The target is a glutathione S-transferase from Pseudomonadota, and the binder is a nanobody.

Target sequence: MKFYYSPGSRSSTVLWMLEEVGAPYDIELINLKAGAQRSPEYLAINPMGKVPAIAHNGAVVTETAAICCYLADAFPHAGLAPAIGDPLRGPYLKWLFYAPSCIEPAMIENAANIELTPRGMTGWGSYDRVMATLRGAVGKASPYLLGERFTTADVVIGATLRFGMSFKTIPELPEFVAYAERLEERPALQRQIAIEADYARQITG

Starting nanobody: QVQLVESGGGLVQAGGSLRLSCAASGSFSSFYYRGWYRQAPGKQRELVAAIHGRRRTKYADSVKGRFTLSRDNAKNTVYLQMNSLKPEDTAVYYCNVIVGGVYWGQGTQVTVSS

The two are predicted to dock like this:
């Protein structure tokens, strides 16, 4: 499996997911600072010119949450996804889509200090509604979003919370901090951070 | 764009102490990677100490018990207190931050005389 990666980007979520799965992968480092994501070679892989992307079994998969969903289903022995027939499959998928379709647009709208009207056209409603929804769900995590078992939902939402809190686009609410700190105890996330730091040494300028 | 400014380097005798600081521009909180690396002449840049995640601190074995990493999140500043300095600690010390990209400071020279 080839993994197109850049340290400190949304591709860090897929690096964490790969470490949770335990599947072998080869990193191709994309230097975003040098504009490598806009090269003709990379645009042939992902026409959006974005990381992450993976190439696996003759398929290219893009979009962070889609890649994470794919990896959980391609490596079912990792136990990171409810089965298709499982009652938890629907709530699981909802969290995977919630990050890119609700959390991220709400963060951008709030950070840009704009108000999109009419409000009924926005699928995420409002920043305050998204934060309240996350606070309620994350506050009930016991210890994870879907219950006692860690899933891809925790990878996608957890990475979104850690990223958003680091930029102050998501507030450091006590529930968010407690949940993120629990996730940081996972060996796979600790490995992700160490691997990222090692690749960051290769990007000095 | 994040700008990093290191300070606090200098010349010190063996057994002495120095305090390095690294101030980051921008508005960040507690959930990003930040650390100190060093590079001696003819050697690769090596990790000295880092905060990864919110609370986890890692030290190189060669500095454990002598160096202490601390932070002031309100000022986006990381400190490295270096005690019981040895000639082997002589290097250029670089601040590193990973937050929406990879950022390095210019480096600050630490020289430990015997």
């Amino acid at each position: 499996m080839k993994f197109y990666y850049s340290p400190g980007s949304r591709s860090s979520t897929v690096l964490w997911m790969l470490e949770e799965v335990g599947a072998p992968y080869d990193i191709e480092l994309i230097n975003l600072k040098a504009g490598a994501q806009r090269s003709p070679e990379y645009l042939a892989i992902n026409p959006m010119g974005k990381v992450p992307a993976i190439a696996h079994n003759g398929a290219v998969v893009t979009e962070t949450a889609a890649i994470c969903c794919y990896l959980a289903d391609a490596f079912p022995h990792a136990g990171l996804a409810p089965a298709i027939g499982d009652p938890l499959r629907g709530p699981y998928l909802k969290w995977l889509f919630y990050a890119p379709s609700c959390i991220e647009p709400a963060m951008i709208e709030n950070a840009a200090n704009i108000e999109l009207t009419p409000r009924g056209m926005t699928g995420w409603g409002s920043y305050d509604r998204v934060m309240a929804t996350l606070r309620g769900a994350v506050g009930k995590a016991s210890p994870y979003l879907l219950g006692e078992r860690f899933t891809t939902a925790d990878v996608v939402i957890g990475a979104t919370l850690r990223f958003g809190m680091s930029f102050k686009t998501i507030p450091e609410l006590p529930e968010f901090v407690a949940y993120a700190e629990r996730l940081e105890e996972r060996p796979a996330l600790q490995r992700q951070i160490a691997i990222e730091a090692d690749y960051a040494r290769q990007i000095t300028g | 764009q994040v700008q990093l400014v290191e300070s606090g380097g200098g010349l010190v005798q063996a057994g002495g102490s120095l305090r390095l600081s690294c101030a980051a521009s921008g508005s960040f909180s507690s959930f990003y990677y930040r650390g100190w690396y060093r590079q001696a002449p003819g050697k690769q840049r090596e990790l000295v100490a880092a905060i990864h995640g919110r609370r986890r601190t890692k030290y190189a074995d060669s500095v454990k018990g002598r160096f202490t990493l601390s932070r002031d999140n309100a000022k986006n500043t990381v400190y490295l207190q270096m005690n019981s300095l040895k000639p082997e600690d002589t290097a250029v010390y670089y601040c590193n931050v990973i937050v929406g990209g990879v950022y390095w400071g210019q480096g600050t020279q630490v020289t430990v005389s015997s």

The site spans the target's C-terminal helices, from about Arg162 to Thr204, along with the Pro7–Gly8 loop and Lys33. Numbering runs sequentially along each chain, not by an antibody scheme. All structures and binding effects here are computed predictions, not laboratory measurements. Each variant is compared with the parent, the best design so far.

## Variant 1

Does p.Ser27Arg/p.Val102Thr do anything to binding? Yes, it is predicted to weaken it greatly, leaving no reliable pose. The binder's Ser27 only grazes the target, while Val102 in CDR3 rests against target Pro7 and Ala200. Threonine may suit that nonpolar patch poorly, though arginine could also be responsible.

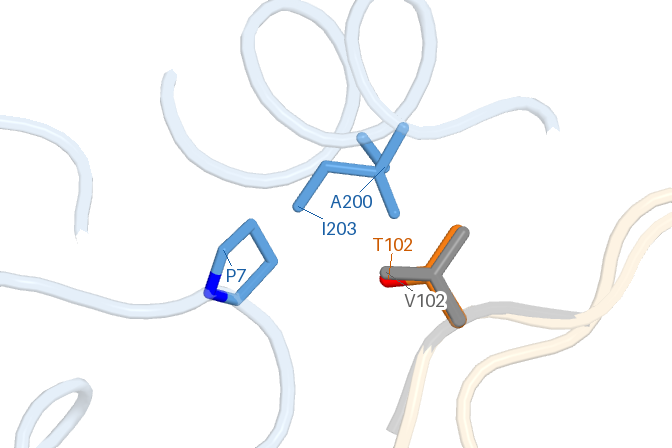
p.Val102Thr overlaid on the parent's pose near target Pro7, Ala200 and Ile203, with the old side chain gray, the new orange and the target blue. Only one of the repeated predictions is pictured each time, with dashes for its possible hydrogen bonds; the text counts only contacts that most of the models share.

## Variant 2

Does p.Phe31Ser/p.Gly101Ser reduce affinity? Yes, predicted affinity falls sharply. Phe31 in CDR1 nestles among target Met165, Ser166, Val177 and Ala180, whereas serine merely brushes Glu172. In CDR3, Ser101 loses glycine's backbone hydrogen bond to target Gly8. Either loss could matter.

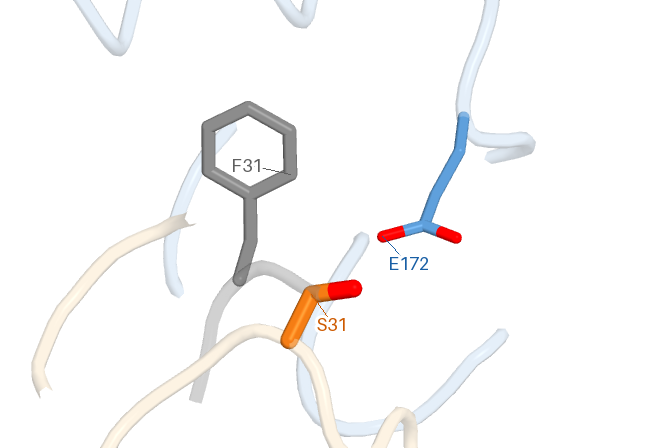
p.Phe31Ser near target Glu172, with the parent overlaid on the new pose.

## Variant 3

Would p.Arg56Lys/p.Ile98Val be worth keeping? No, modelled binding declines steeply, and the placement becomes uncertain. Arg56 in CDR2 forms a salt bridge with target Glu185, and Ile98 in CDR3 lies against Glu196, Ala197 and Ala200. Both swaps preserve chemistry but shorten the side chain, perhaps costing reach.

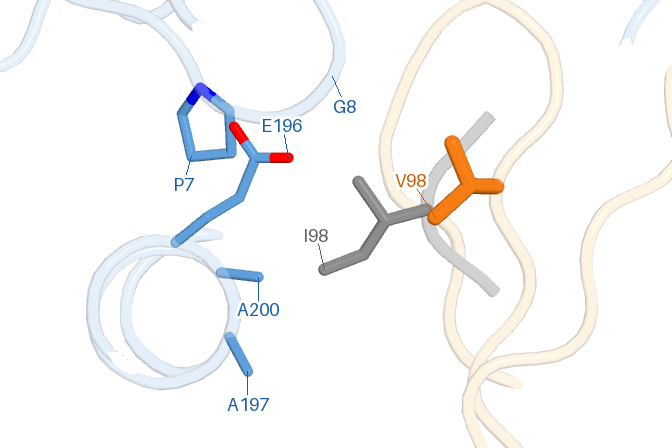
p.Ile98Val overlaid on the parent's pose near target Glu196, Ala197 and Ala200.

## Variant 4

Does p.Tyr33Phe affect binding at all? Yes, it is predicted to weaken it severely, with no dependable pose. Tyr33 in CDR1 leans on target Ala197. The swap removes only a hydroxyl that makes no apparent hydrogen bond to the target, so the contacts leave this unexplained.

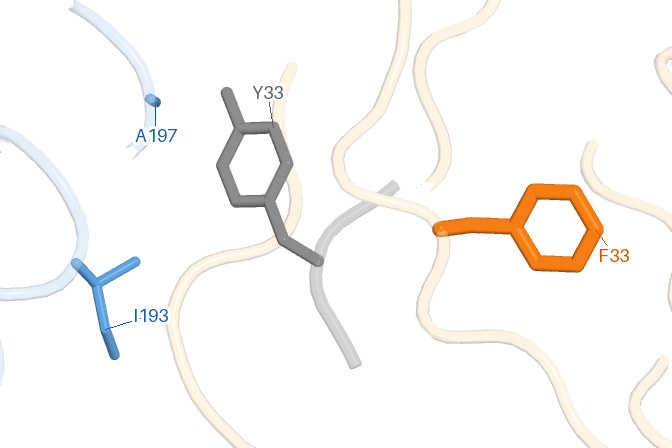
p.Tyr33Phe overlaid on the parent's pose near target Ile193 and Ala197.

## Variant 5

Does p.Gly53Glu/p.Arg56Trp lower affinity? Yes, computed affinity drops steeply, and no convincing pose emerges. Gly53 in CDR2 sits near target Glu184, which could repel a glutamate. Tryptophan adds bulk and cannot form Arg56's salt bridge. The two effects cannot be separated.

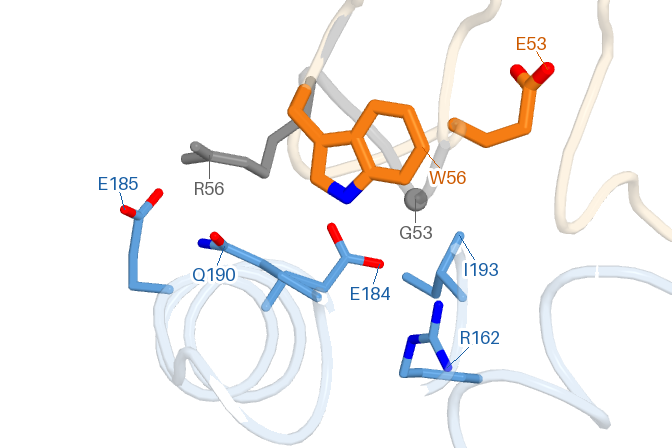
p.Gly53Glu/p.Arg56Trp overlaid on the parent's pose near target Glu184, Glu185 and Ile193.

## Variant 6

Is p.Phe31Met/p.Ile98Tyr worth adopting? No, predicted binding is far poorer, without a trustworthy pose. Methionine replaces the well-packed ring of the binder's Phe31 with a flexible chain, and tyrosine may overcrowd the space Ile98 fills beside target Glu196.

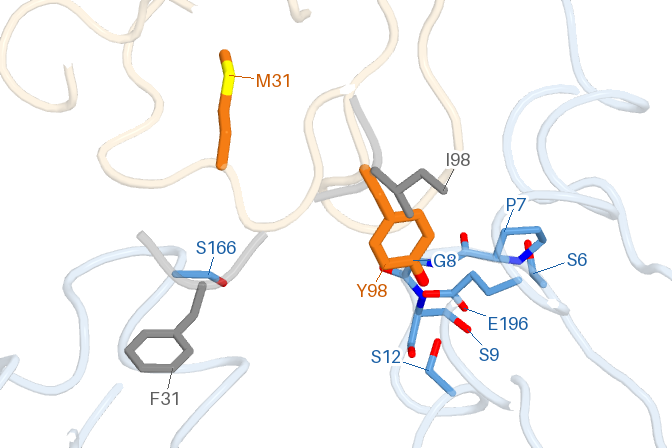
p.Phe31Met/p.Ile98Tyr overlaid on the parent's pose near target Pro7, Ser166 and Glu196.

## Variant 7

Does p.Ser29His/p.Val102Asp change binding? Yes, it is expected to weaken it greatly, and the pose is unresolved. Ser29 in CDR1 hydrogen-bonds to target Met165, Ser166 and Glu172, a network histidine may be too large for. Aspartate meanwhile brings charge to Val102's nonpolar patch.

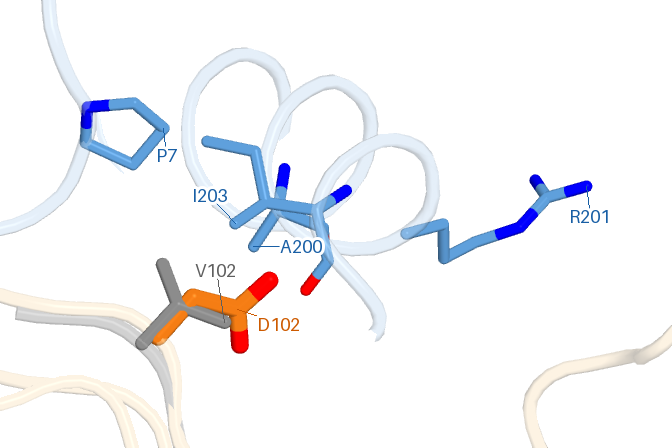
p.Val102Asp overlaid on the parent's pose near target Pro7, Ala200 and Ile203.

## Variant 8

Does p.Arg56Phe reduce affinity? No, predicted affinity increases. The binder gives up its position 56 salt bridge to target Glu185, but the ring keeps contact with Gln190 and reaches Ile193, while the binder's Arg55 settles against Glu184 and Glu185. Nonpolar packing apparently outweighs an exposed charge pair here. This variant becomes the parent.

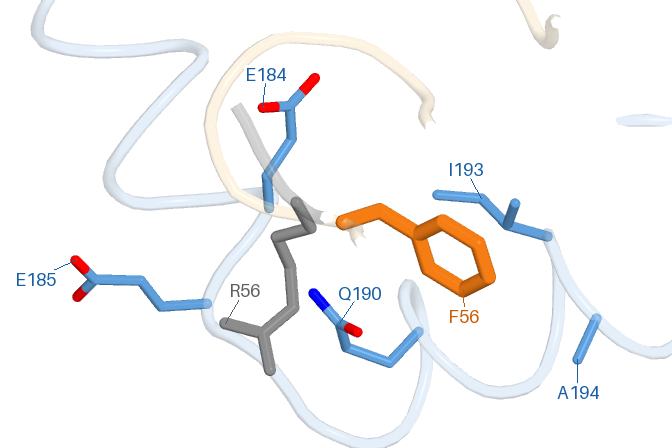
p.Arg56Phe near target Glu185, Gln190 and Ile193.

## Variant 9

Would p.His52Ala/p.Val99Ile be worth keeping? Yes, modelled binding improves. In CDR2, Ala52 loses histidine's hydrogen bond to target Arg162 but still touches Ile193, possibly with less crowding. In CDR3, Ile99 adds target Ser166 to valine's contact with Phe167. Both swaps are carried forward.

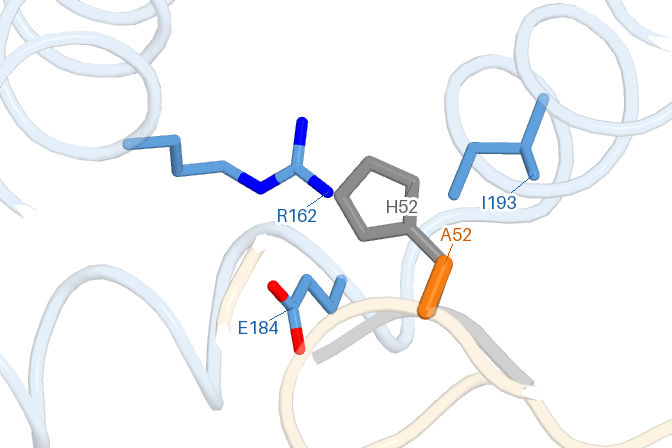
p.His52Ala near target Arg162, Glu184 and Ile193.

## Variant 10

Does p.Ile99Val do anything to binding? Not really, it is predicted to be neutral. Valine lets go of target Ser166 but holds Phe167, which suggests that the binder's Ala52 supplies most of the preceding gain. The parent keeps Ile99.

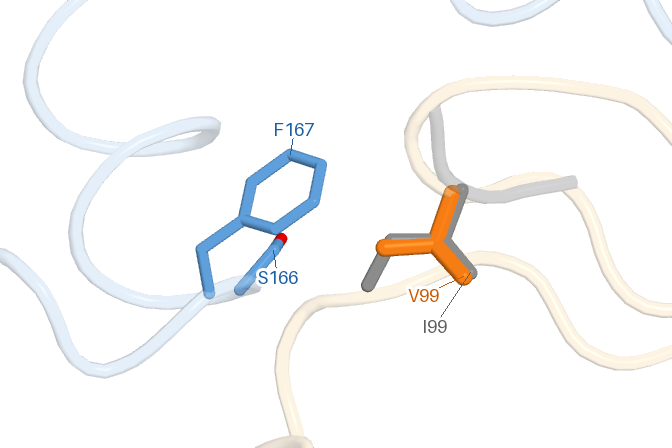
p.Ile99Val near target Ser166 and Phe167.

## Variant 11

Does p.Gly101Tyr/p.Val102Leu cost affinity? Yes, computed affinity falls a long way. The binder's Tyr101 trades the backbone bond to target Gly8 for contact with Lys33. Leu102 still meets target Ala200 and Ile203 but loses Pro7 and a backbone hydrogen bond to Lys33. Two larger residues may displace the loop.

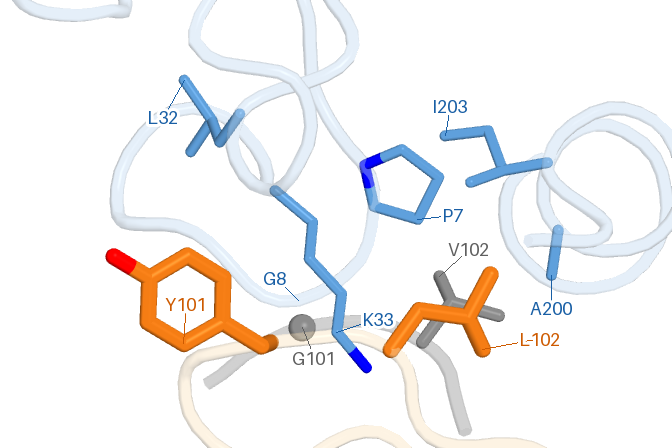
p.Gly101Tyr/p.Val102Leu near target Pro7, Gly8, Lys33 and Ile203.

## Variant 12

Is p.Tyr32Pro/p.Gly101Val worth adopting? Yes, predicted binding improves. In CDR1, Pro32 rests on target Ser166, replacing a backbone hydrogen bond, and may stiffen the loop. The binder's Val101 also exchanges the Gly8 bond for contact with target Lys33, so that bond seems dispensable. Both swaps enter the parent.

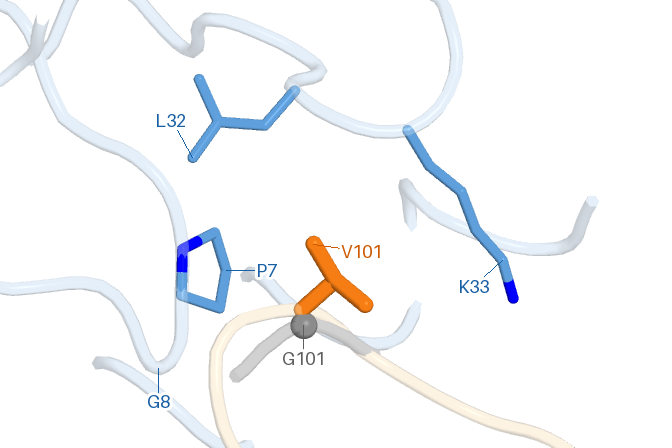
p.Gly101Val near target Pro7, Gly8, Leu32 and Lys33.

## Variant 13

Does p.Ala52Ser affect binding? Not really, the prediction is about the same. Serine keeps contact with target Ile193 and restores a hydrogen bond to Arg162, to no evident benefit. Small size probably matters more here than polarity. Ala52 stays.

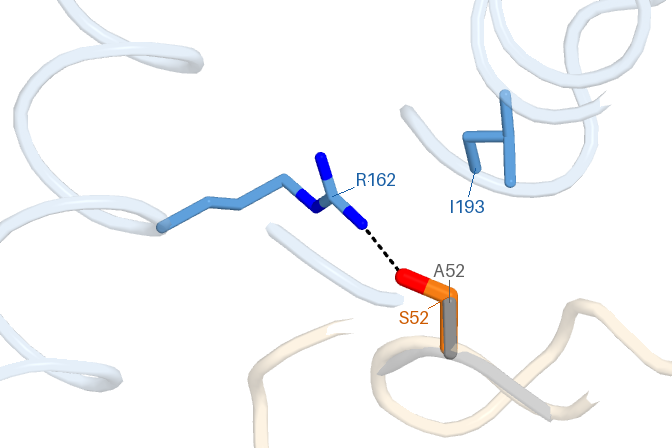
p.Ala52Ser near target Arg162 and Ile193.

## Variant 14

Does p.Pro32Tyr reduce affinity? Yes, modelled affinity drops sharply. Tyrosine scarcely reaches target Ser166, and the binder's Ser29 loses its backbone bond to Ser166 and its contact with Lys168. Proline thus appears to organize CDR1, at least when Val101 is present.

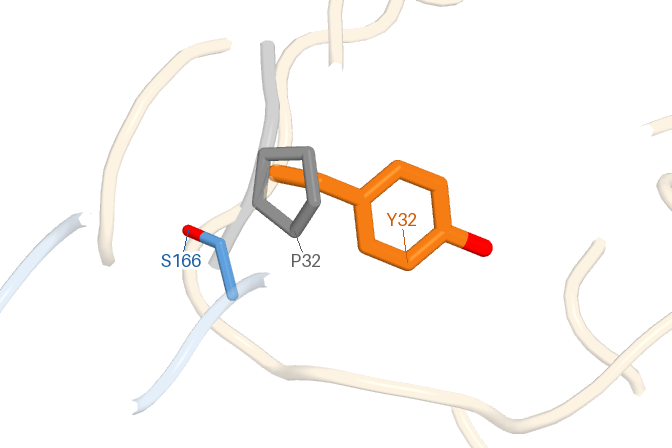
p.Pro32Tyr near target Ser166.

## Variant 15

Would p.Val102Phe be worth keeping? No, predicted binding declines severely, and the pose becomes unreliable. The binder's Val102 fits among target Pro7, Ala200 and Ile203. Phenylalanine is also nonpolar, so size or shape is the likely problem.

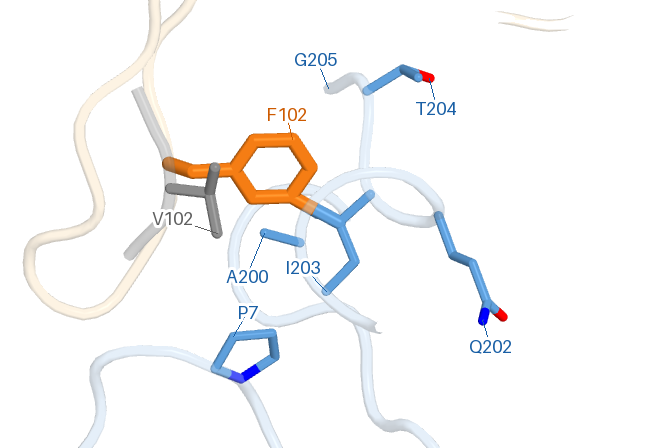
p.Val102Phe near target Pro7, Ala200 and Ile203.

## Variant 16

Does p.Phe28Tyr change binding at all? Yes, it is predicted to weaken it. Either ring at this CDR1 position only skims target Ser166 and Lys168, so the contacts offer no clear reason.

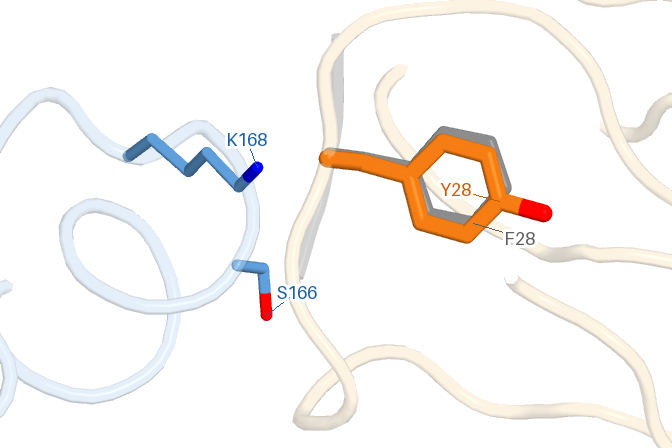
p.Phe28Tyr near target Ser166 and Lys168.

## Variant 17

Does p.Arg55Thr/p.Asn96Phe lower affinity? Yes, computed affinity falls steeply, with no credible pose. Arg55 in CDR2 forms salt bridges with target Glu181 and Glu185, which threonine cannot replace. Asn96 in CDR3 hardly touches target Ala200, but a ring there could also disturb the fit.

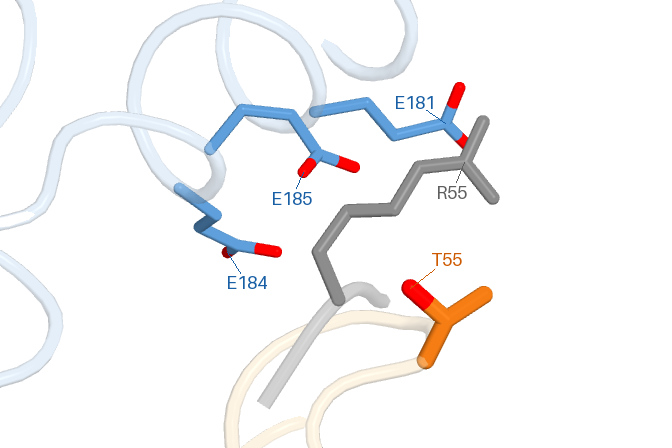
p.Arg55Thr overlaid on the parent's pose near target Glu181, Glu184 and Glu185.

## The final design

The best design is variant 12, which differs from the start by p.Tyr32Pro/p.His52Ala/p.Arg56Phe/p.Val99Ile/p.Gly101Val. It is predicted to bind far better, with a confidently modelled interface.

Final nanobody: QVQLVESGGGLVQAGGSLRLSCAASGSFSSFPYRGWYRQAPGKQRELVAAIAGRRFTKYADSVKGRFTLSRDNAKNTVYLQMNSLKPEDTAVYYCNVIIGVVYWGQGTQVTVSS

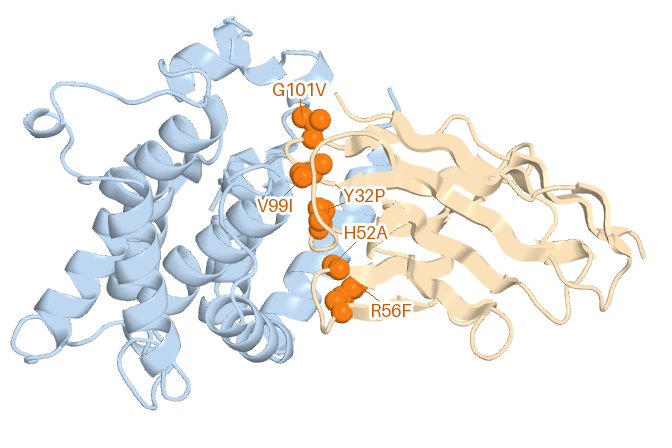
The final complex, with the target pale blue, the binder pale orange and changed side chains as orange spheres.

## What the target wants

In CDR1, the predictions favor Ser29 and Phe31 against the target's Met165–Ser166 region, proline at 32 and tyrosine at 33. In CDR2, they favor alanine or serine at 52 and phenylalanine at 56, both facing target Ile193, while Arg54 and Arg55 pair with target Glu172, Glu181 and Glu185.

In CDR3, they favor compact aliphatic side chains: Ile98 by target Ala200, isoleucine or valine at 99 on Phe167, Val101 by Lys33, and Val102 between Pro7 and Ile203. The binder's framework residues Tyr37, Arg45 and Trp104 hold the target's end, from Ala197 to Thr204.

The clearest swaps to avoid are phenylalanine at 33 or 102 and tyrosine at 28 or 32. Replacing Ser29, Phe31, Arg55 or Ile98 also looks risky, though that evidence comes only from paired swaps.